Substitutions in a minibinder against a Croceicoccus LprI-like protein

The target is the lysozyme inhibitor LprI-like N-terminal domain-containing protein from Croceicoccus.

Target sequence: MKTRLAAIGIAFGALLYANSASADEYFERCVAQGSTSTDFAQCGAAWVEREEAALTQAWRRAYGSLSTQKAKSSLLAEQRLWISYKMASCKFYNTSEEFGSIGWSIQLPHCRAKVISDRVNQLNDYRRDIGE

Starting binder sequence: MSINKDPKDPEELWGQVEKLAKQDPDLAKLVDKFLEETDGQMEKALEIVQKLADKVQEYLKKKQ

Co-folded model of the target and the binder:
């Protein structure tokens, strides 16, 4: 009886972890192969690049679906503000007194990739609400 | 009235542009048009942000 409860719990927990939206398989493999802070920073930069490519696609879909100039102007203004936020985001991980070299090499790019991923999701929500 | 086009950091260059655009609505329209042309991804590479800075500098010269 207790053995079956433990097996069910393990399987359920593994499914939840596998469905994490923040996980990136290429990033995890890249870090696992590296040994230096520079190696890890390069892994993070590649992840950010992939998220930026996804953002370009999400932007094109959402913005290209708008039919009024007022909506277009509003979304462009929002994107300017988001770019300013994105560029400032996550820099507190550069506080080496608090986070050391892991801060700038792993935590910062991980945080930045998630900031971009969240914007992708928001733009996809906008696209869904515009219709299609 | 000019942009320092020598920053090695695209974040600093974007910051200069955005500061000016907040004070000049016509410049803000220029930035918005550039965002349309680059699919909202101007921070992706230094080259893209430098192209924006060139356009802003050209605008500022014409305004004077």
């Amino acid at each position: 009886m207790k053995t079956r409860l433990a097996a069910i719990g393990i399987a359920f927990g593994a499914l939840l972890y596998a469905n994490s939206a923040s996980a990136d398989e290429y990033f995890e493999r890249c870090v696992a192969q590296g040994s230096t802070s520079t190696d890890f920073a390069q892994c993070g930069a590649a992840w950010v690049e992939r998220e930026e490519a996804a953002l370009t696609q999400a932007w094109r879909r959402a913005y290209g679906s708008l039919s009024t100039q007022k909506a277009k102007s509003s979304l462009l203004a929002e994107q300017r503000l988001w770019i300013s936020y994105k560029m400032a985001s996550c820099k507190f991980y550069n506080t080496s007194e608090e986070f050391g070299s892991i801060g700038w090499s792993i935590q910062l790019p991980h945080c930045r990739a998630k900031v971009i991923s969240d914007r992708v999701n928001q733009l996809n929500d906008y696209r869904r609400d515009i219709g299609e | 009235m000019s942009i320092n086009k020598d920053p090695k950091d695209p974040e600093e260059l974007w910051g200069q542009v955005e500061k000016l655009a907040k004070q000049d609505p016509d410049l803000a329209k220029l930035v918005d048009k550039f965002l349309e042309e680059t699919d909202g991804q101007m921070e992706k590479a230094l080259e893209i942000v430098q192209k924006l800075a060139d356009k802003v500098q050209e605008y500022l010269k014409k305004k004077q």

All structures and binding effects here are computed, so however plausible they seem, they are predictions and not measurements.

Step 1. E18M+E43L is predicted to stabilize the complex. In the binder's first helix, E18 only grazes target S84, whereas M18 rests against target R80. In the binder's loop, E43 lies against target I83 and M87 but brings its negative charge near target E52. L43 removes that charge and makes little contact, while binder Q41 gains a hydrogen bond to target T56. Added packing and relief of repulsion could both help, and their shares cannot be separated. This variant becomes the parent, the best design so far and the base for further substitutions.

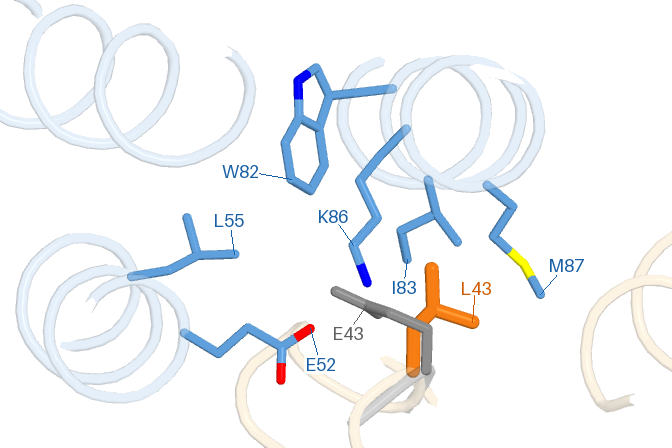
E43L near target E52, I83, K86 and M87, with the old side chain gray, the new one orange and target residues blue. Each close-up shows one of several predicted models, with close polar atoms joined by dashes; the text counts only contacts that most of the models share.

Step 2. With Q41L, the binder is predicted to bind more weakly. Its loop residue Q41 touches target T56 and hydrogen-bonds to it. Leucine cannot make that bond, a likely cost, although the variant has no reliable placement in which to check this. Q41 stays.

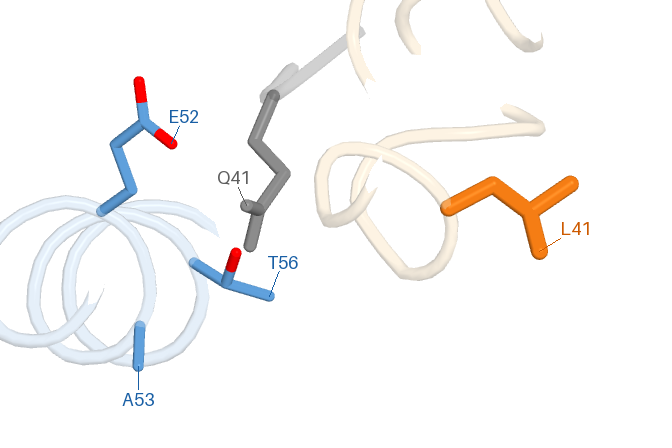
Q41L overlaid on the parent's pose, near target E52, A53 and T56.

Step 3. W14Y is predicted to tighten binding. In the binder's first helix, W14 covers target R80, I83, S84 and M87 and hydrogen-bonds to S84. Y14 keeps the packing on the latter three and bonds to the backbone of target R80 instead, while binder D32 settles against R80. The smaller ring and its hydroxyl appear to suit this stretch of target helix better. Y14 enters the parent.

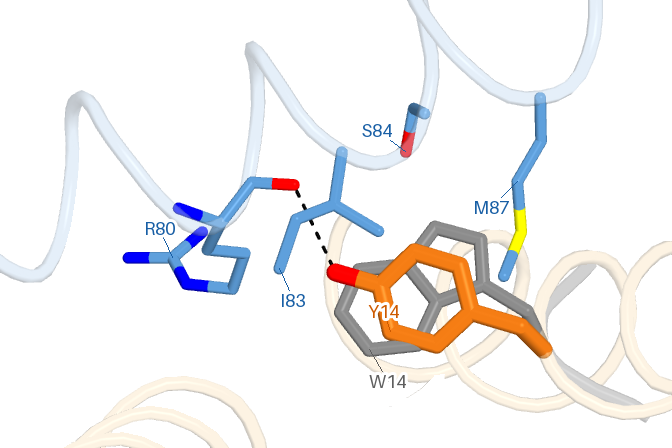
W14Y beside target R80, I83, S84 and M87.

Step 4. D32E is predicted to destabilize the complex strongly. D32, in the binder's second helix, lies against target L76 and R80 and forms a salt bridge with R80. Glutamate keeps the charge, yet no dependable pose emerges. Its extra methylene may carry the carboxylate beyond the spot where it pairs well. The parent keeps D32.

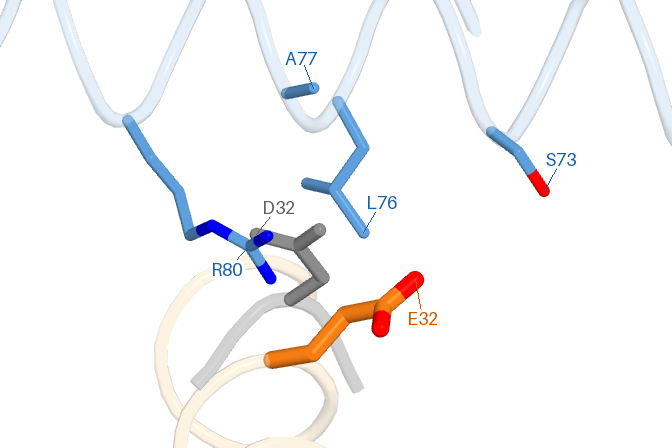
D32E near target S73, L76, A77 and R80.

Step 5. Much weaker binding is predicted for D39V. The binder's loop residue D39 leans on target R60 and pairs with its charge. Valine offers no such pairing, and its branched side chain may also fit the turn poorly. These are inferences, since the variant's position on the target is uncertain. D39 is retained.

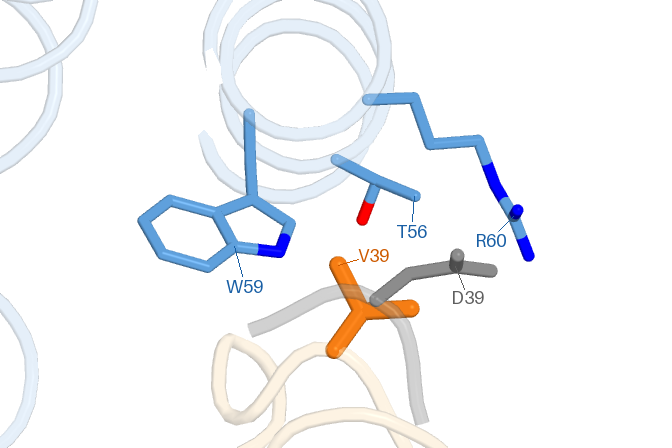
D39V near target T56, W59 and R60.

Step 6. L43D is predicted to stabilize the complex. In the parent, binder L43 touches target I83. D43 touches both I83 and M87 and adds a salt bridge to target K86, a plausible source of the gain. Length may matter too, as the original glutamate showed no such bridge. Binder L35 picks up target L76 and Q79, while binder V31 leaves target R80 and binder E36 leaves target L76. D43 is carried forward.

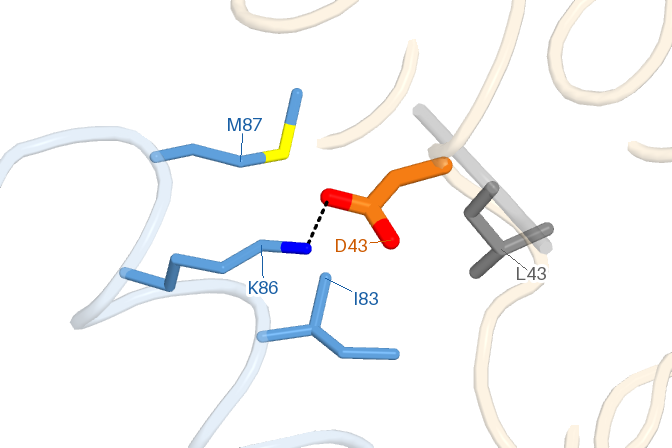
L43D beside target I83, K86 and M87.

Step 7. The D43K variant is predicted to bind far more weakly and cannot be placed with confidence. Lysine removes the binder's salt bridge to target K86 and would put two positive charges close together, which probably explains the loss. D43 remains.

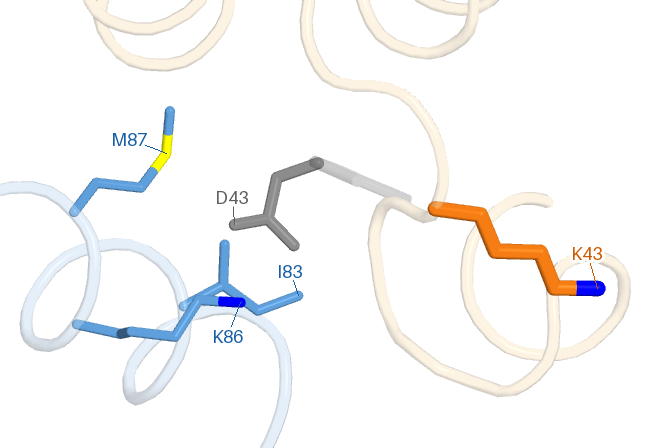
D43K overlaid on the parent's pose, near target I83, K86 and M87.

Step 8. D32E, now on the parent carrying D43, is again predicted to destabilize the complex severely. Binder D32 still meets target L76 and R80, and the longer acid again yields no trustworthy pose. The change in the loop evidently does not make this site more forgiving, so D32 stays.

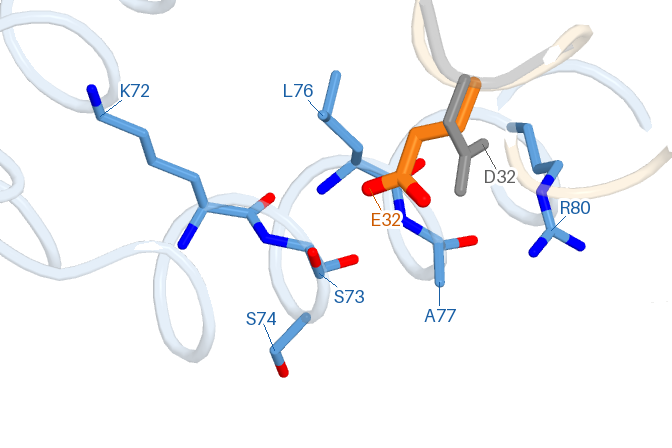
D32E overlaid on the parent's pose, near target S73, L76, A77 and R80.

Step 9. Q41K is predicted to weaken binding sharply, leaving the pose unresolved. Binder Q41 now lies against target L55 and T56, with hydrogen bonds to T56 and the backbone of target E52. An amide can both donate and accept such bonds, whereas lysine only donates, and any attraction to E52 apparently fails to compensate. The parent is unchanged.

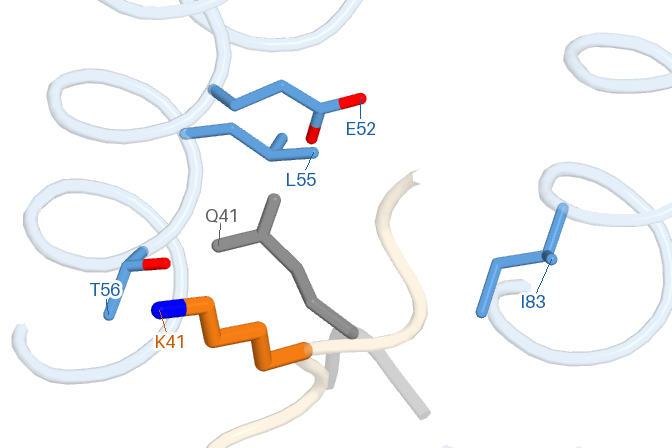
Q41K near target E52, L55, T56 and I83.

Step 10. For Y14H+D43L, the prediction is a much less stable complex, with no convincing pose. The pair replaces binder Y14, bonded to the backbone of target R80, and gives up the bridge from binder D43 to target K86. The variant differs from the step 3 design only by H14, so histidine looks damaging in itself. It may be too short and polar to match tyrosine across target I83, S84 and M87. Neither substitution is kept.

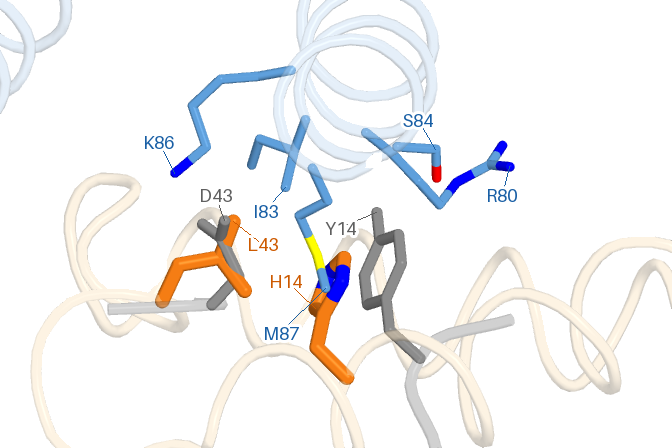
Y14H+D43L near target R80, I83, S84, K86 and M87.

Step 11. E11L+G40N is predicted to bind much more weakly. In the binder's first helix, E11 rests on target M87 and pairs with target K91, a charge interaction that leucine cannot supply. In the binder's loop, the backbone of G40 hydrogen-bonds to target Q79, and adding a side chain could disturb that geometry. Without a reliable pose or separate variants, either could be responsible. Both are dropped.

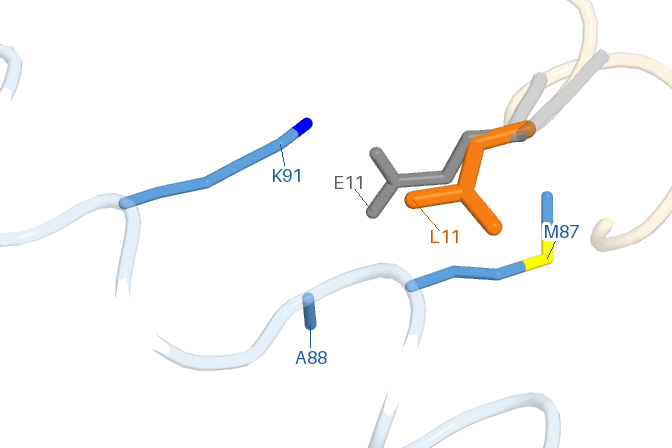
E11L overlaid on the parent's pose, near target M87, A88 and K91.

Step 12. E36R+K44Y is predicted to destabilize the complex greatly. E36, in the binder's second helix, touches and hydrogen-bonds to target Y63, while the binder's loop residue K44 only brushes target E52 and T56. The variant finds no clear placement, and this pair alone cannot show which substitution matters. The parent stands.

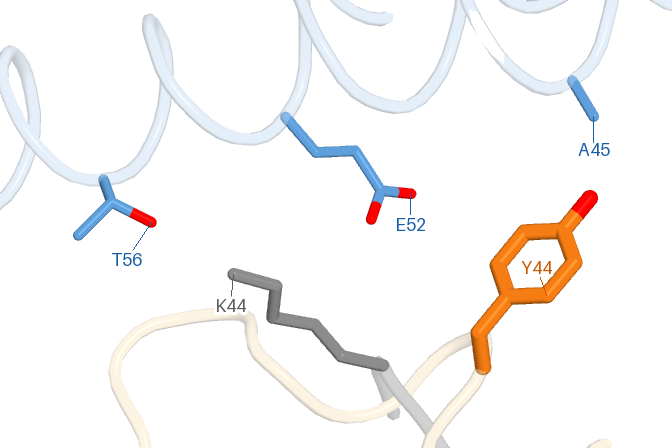
K44Y overlaid on the parent's pose, near target A45, E52 and T56.

Step 13. E36R alone is also predicted to bind far more weakly, again with an uncertain pose, so it is enough to account for step 12. Binder E36 can accept a hydrogen bond from the hydroxyl of target Y63. Arginine cannot, and it would bring bulk and positive charge to a target face that already carries R60 and R80. E36 is retained.

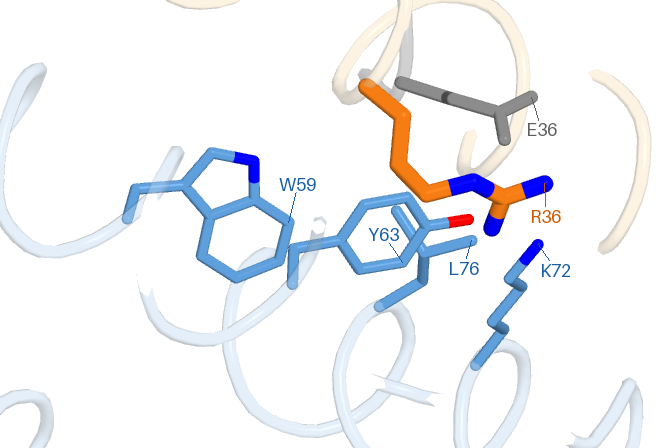
E36R overlaid on the parent's pose, near target W59, Y63, K72 and L76.

Step 14. A large destabilization is predicted for Q41E, with no credible pose. Glutamate has nearly the shape of binder Q41, but it cannot donate a hydrogen bond to the backbone of target E52 and would sit near that residue's negative charge. Together with leucine and lysine, this suggests that the site prefers a neutral amide. Q41 stays.

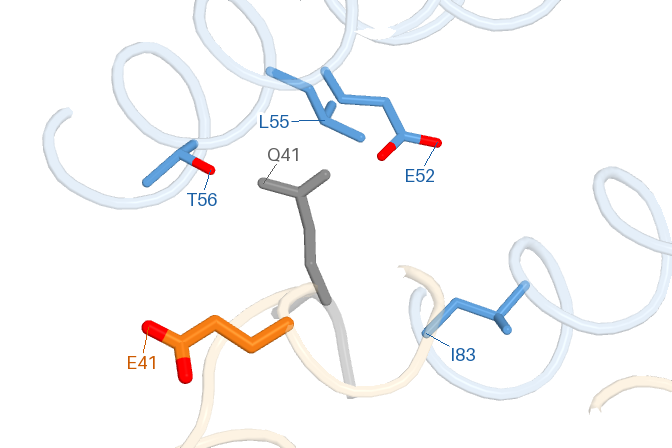
Q41E overlaid on the parent's pose, near target E52, L55, T56 and I83.

Step 15. K44Y alone is predicted to bind more tightly. Where binder K44 skims the target, Y44 packs against target V48, K86, M87 and R112 and hydrogen-bonds to the backbone of K86. The ring seems to fill a patch that lysine leaves unused. Elsewhere, binder D9 gains a salt bridge to target K91, binder E11 meets target A88, and binder V31 returns to target R80. Binder Y14 loses target M87, and binder L35 loses target L76 and Q79. Y44 joins the parent, showing that a useful substitution can be masked by its partner, as in step 12.

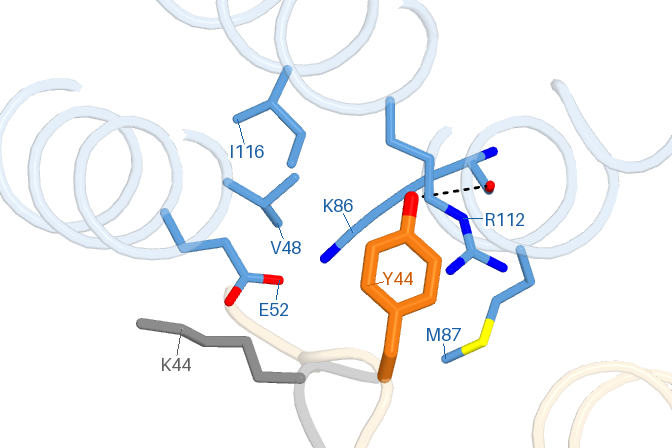
K44Y with the old binder overlaid on the new pose, near target V48, E52, K86, M87, R112 and I116.

Step 16. P7V+T38N is predicted to stabilize the complex. Binder position 7 lies in a loop and position 38 in the second helix, and neither touches the target consistently before or after. Binder Y14 regains target M87, but the contacts do not otherwise explain the gain. Both substitutions are carried forward.

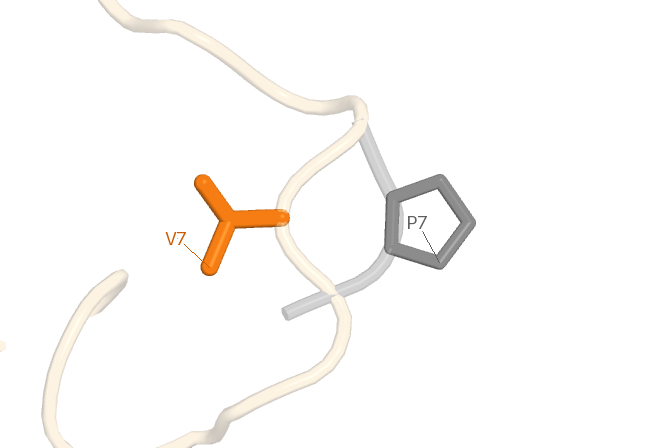
P7V, with no target residue close enough to be drawn.

Step 17. D32E on this parent is once more predicted to weaken binding drastically, with no settled pose. Binder D32 still packs against target L76 and bridges to target R80. The same result in three backgrounds suggests that the site depends on reach as well as charge. D32 is kept.

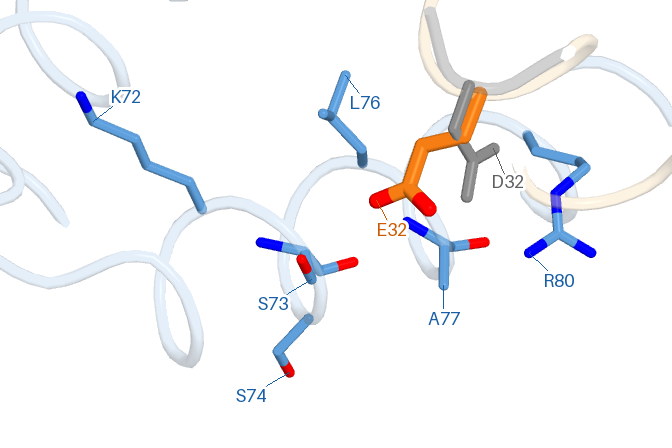
D32E overlaid on the parent's pose, near target S73, L76, A77 and R80.

Step 18. Y44I is predicted to destabilize the complex strongly. Binder Y44 spans target V48, K86 and R112, whereas I44 reaches only R112. Binder D43, which in this parent sits near the like charge of target E52, loses that unfavorable contact, but this does not rescue the variant. A hydrophobic side chain alone seems insufficient without the ring's length and breadth. Y44 remains.

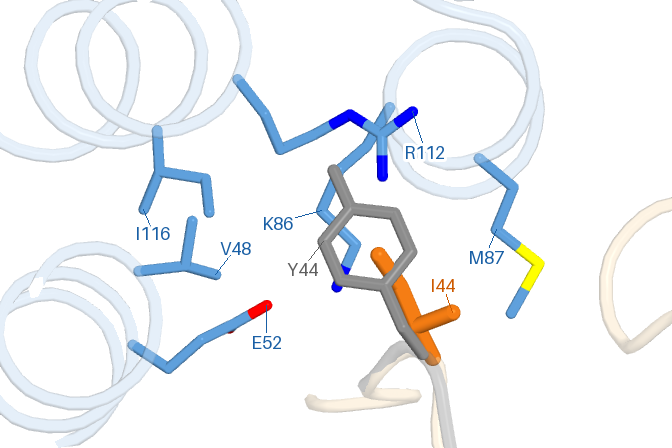
Y44I near target V48, E52, K86, M87, R112 and I116.

Step 19. D9E+Y14V is predicted to bind more weakly. In the binder's N-terminal loop, E9 loses the bridge that D9 makes to target K91. Binder V14 keeps only target M87, giving up I83, S84 and the backbone bond to R80. Binder M18 gains target I83, but binder E11 slips off target A88 and K91, and binder M42 loses its backbone bond to target K86. Either substitution could contribute, and neither is adopted.

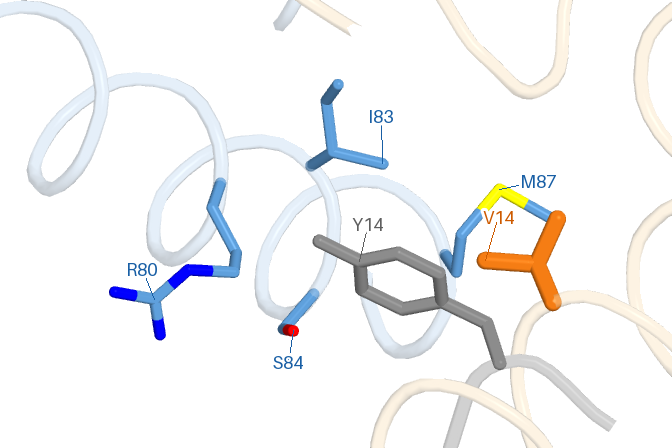
Y14V near target R80, I83, S84 and M87.

The best design is the parent from step 16, which carries P7V+W14Y+E18M+T38N+E43D+K44Y. It has a confidently modelled interface and is predicted to bind far more tightly than the starting binder.

Final binder sequence: MSINKDVKDPEELYGQVMKLAKQDPDLAKLVDKFLEENDGQMDYALEIVQKLADKVQEYLKKKQ

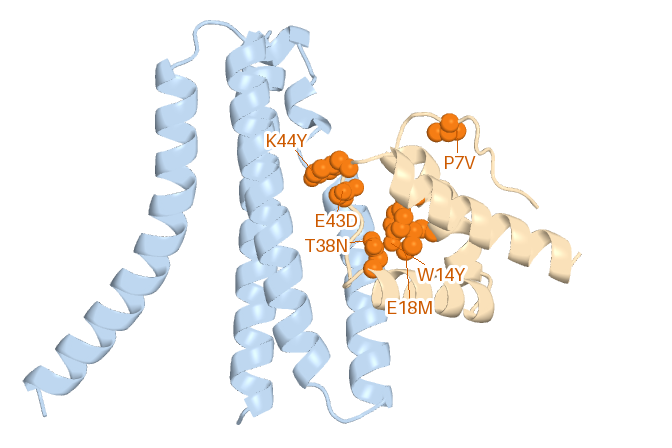
The whole final complex, with the target pale blue, the binder pale orange and the side chains that differ from the start as orange spheres.

Against this target, the predictions favor tyrosines at two binder positions. Y14 lies across target I83, S84 and M87 and bonds to the backbone of R80, while Y44 covers target V48, K86 and R112. Binder M18, V31, L35 and M42 add nonpolar packing along the target helix from R80 to M87, though their individual contributions are untested.

Around this packing, the predictions favor binder acids: D32 for target R80, D39 for target R60, E36 for target Y63, and, less certainly, D9 and E11 for target K91. Binder position 41 does best with glutamine, which bonds to target T56 and the backbone of E52. Aspartate is preferred to leucine or lysine at binder position 43, although the final model shows it near target E52 without its earlier bridge to K86.

The substitutions to avoid, by these predictions, are a longer acid at binder position 32, valine at 39, positive charge at 36 or 43, leucine or either charge at 41, and side chains smaller than tyrosine at 14 or 44.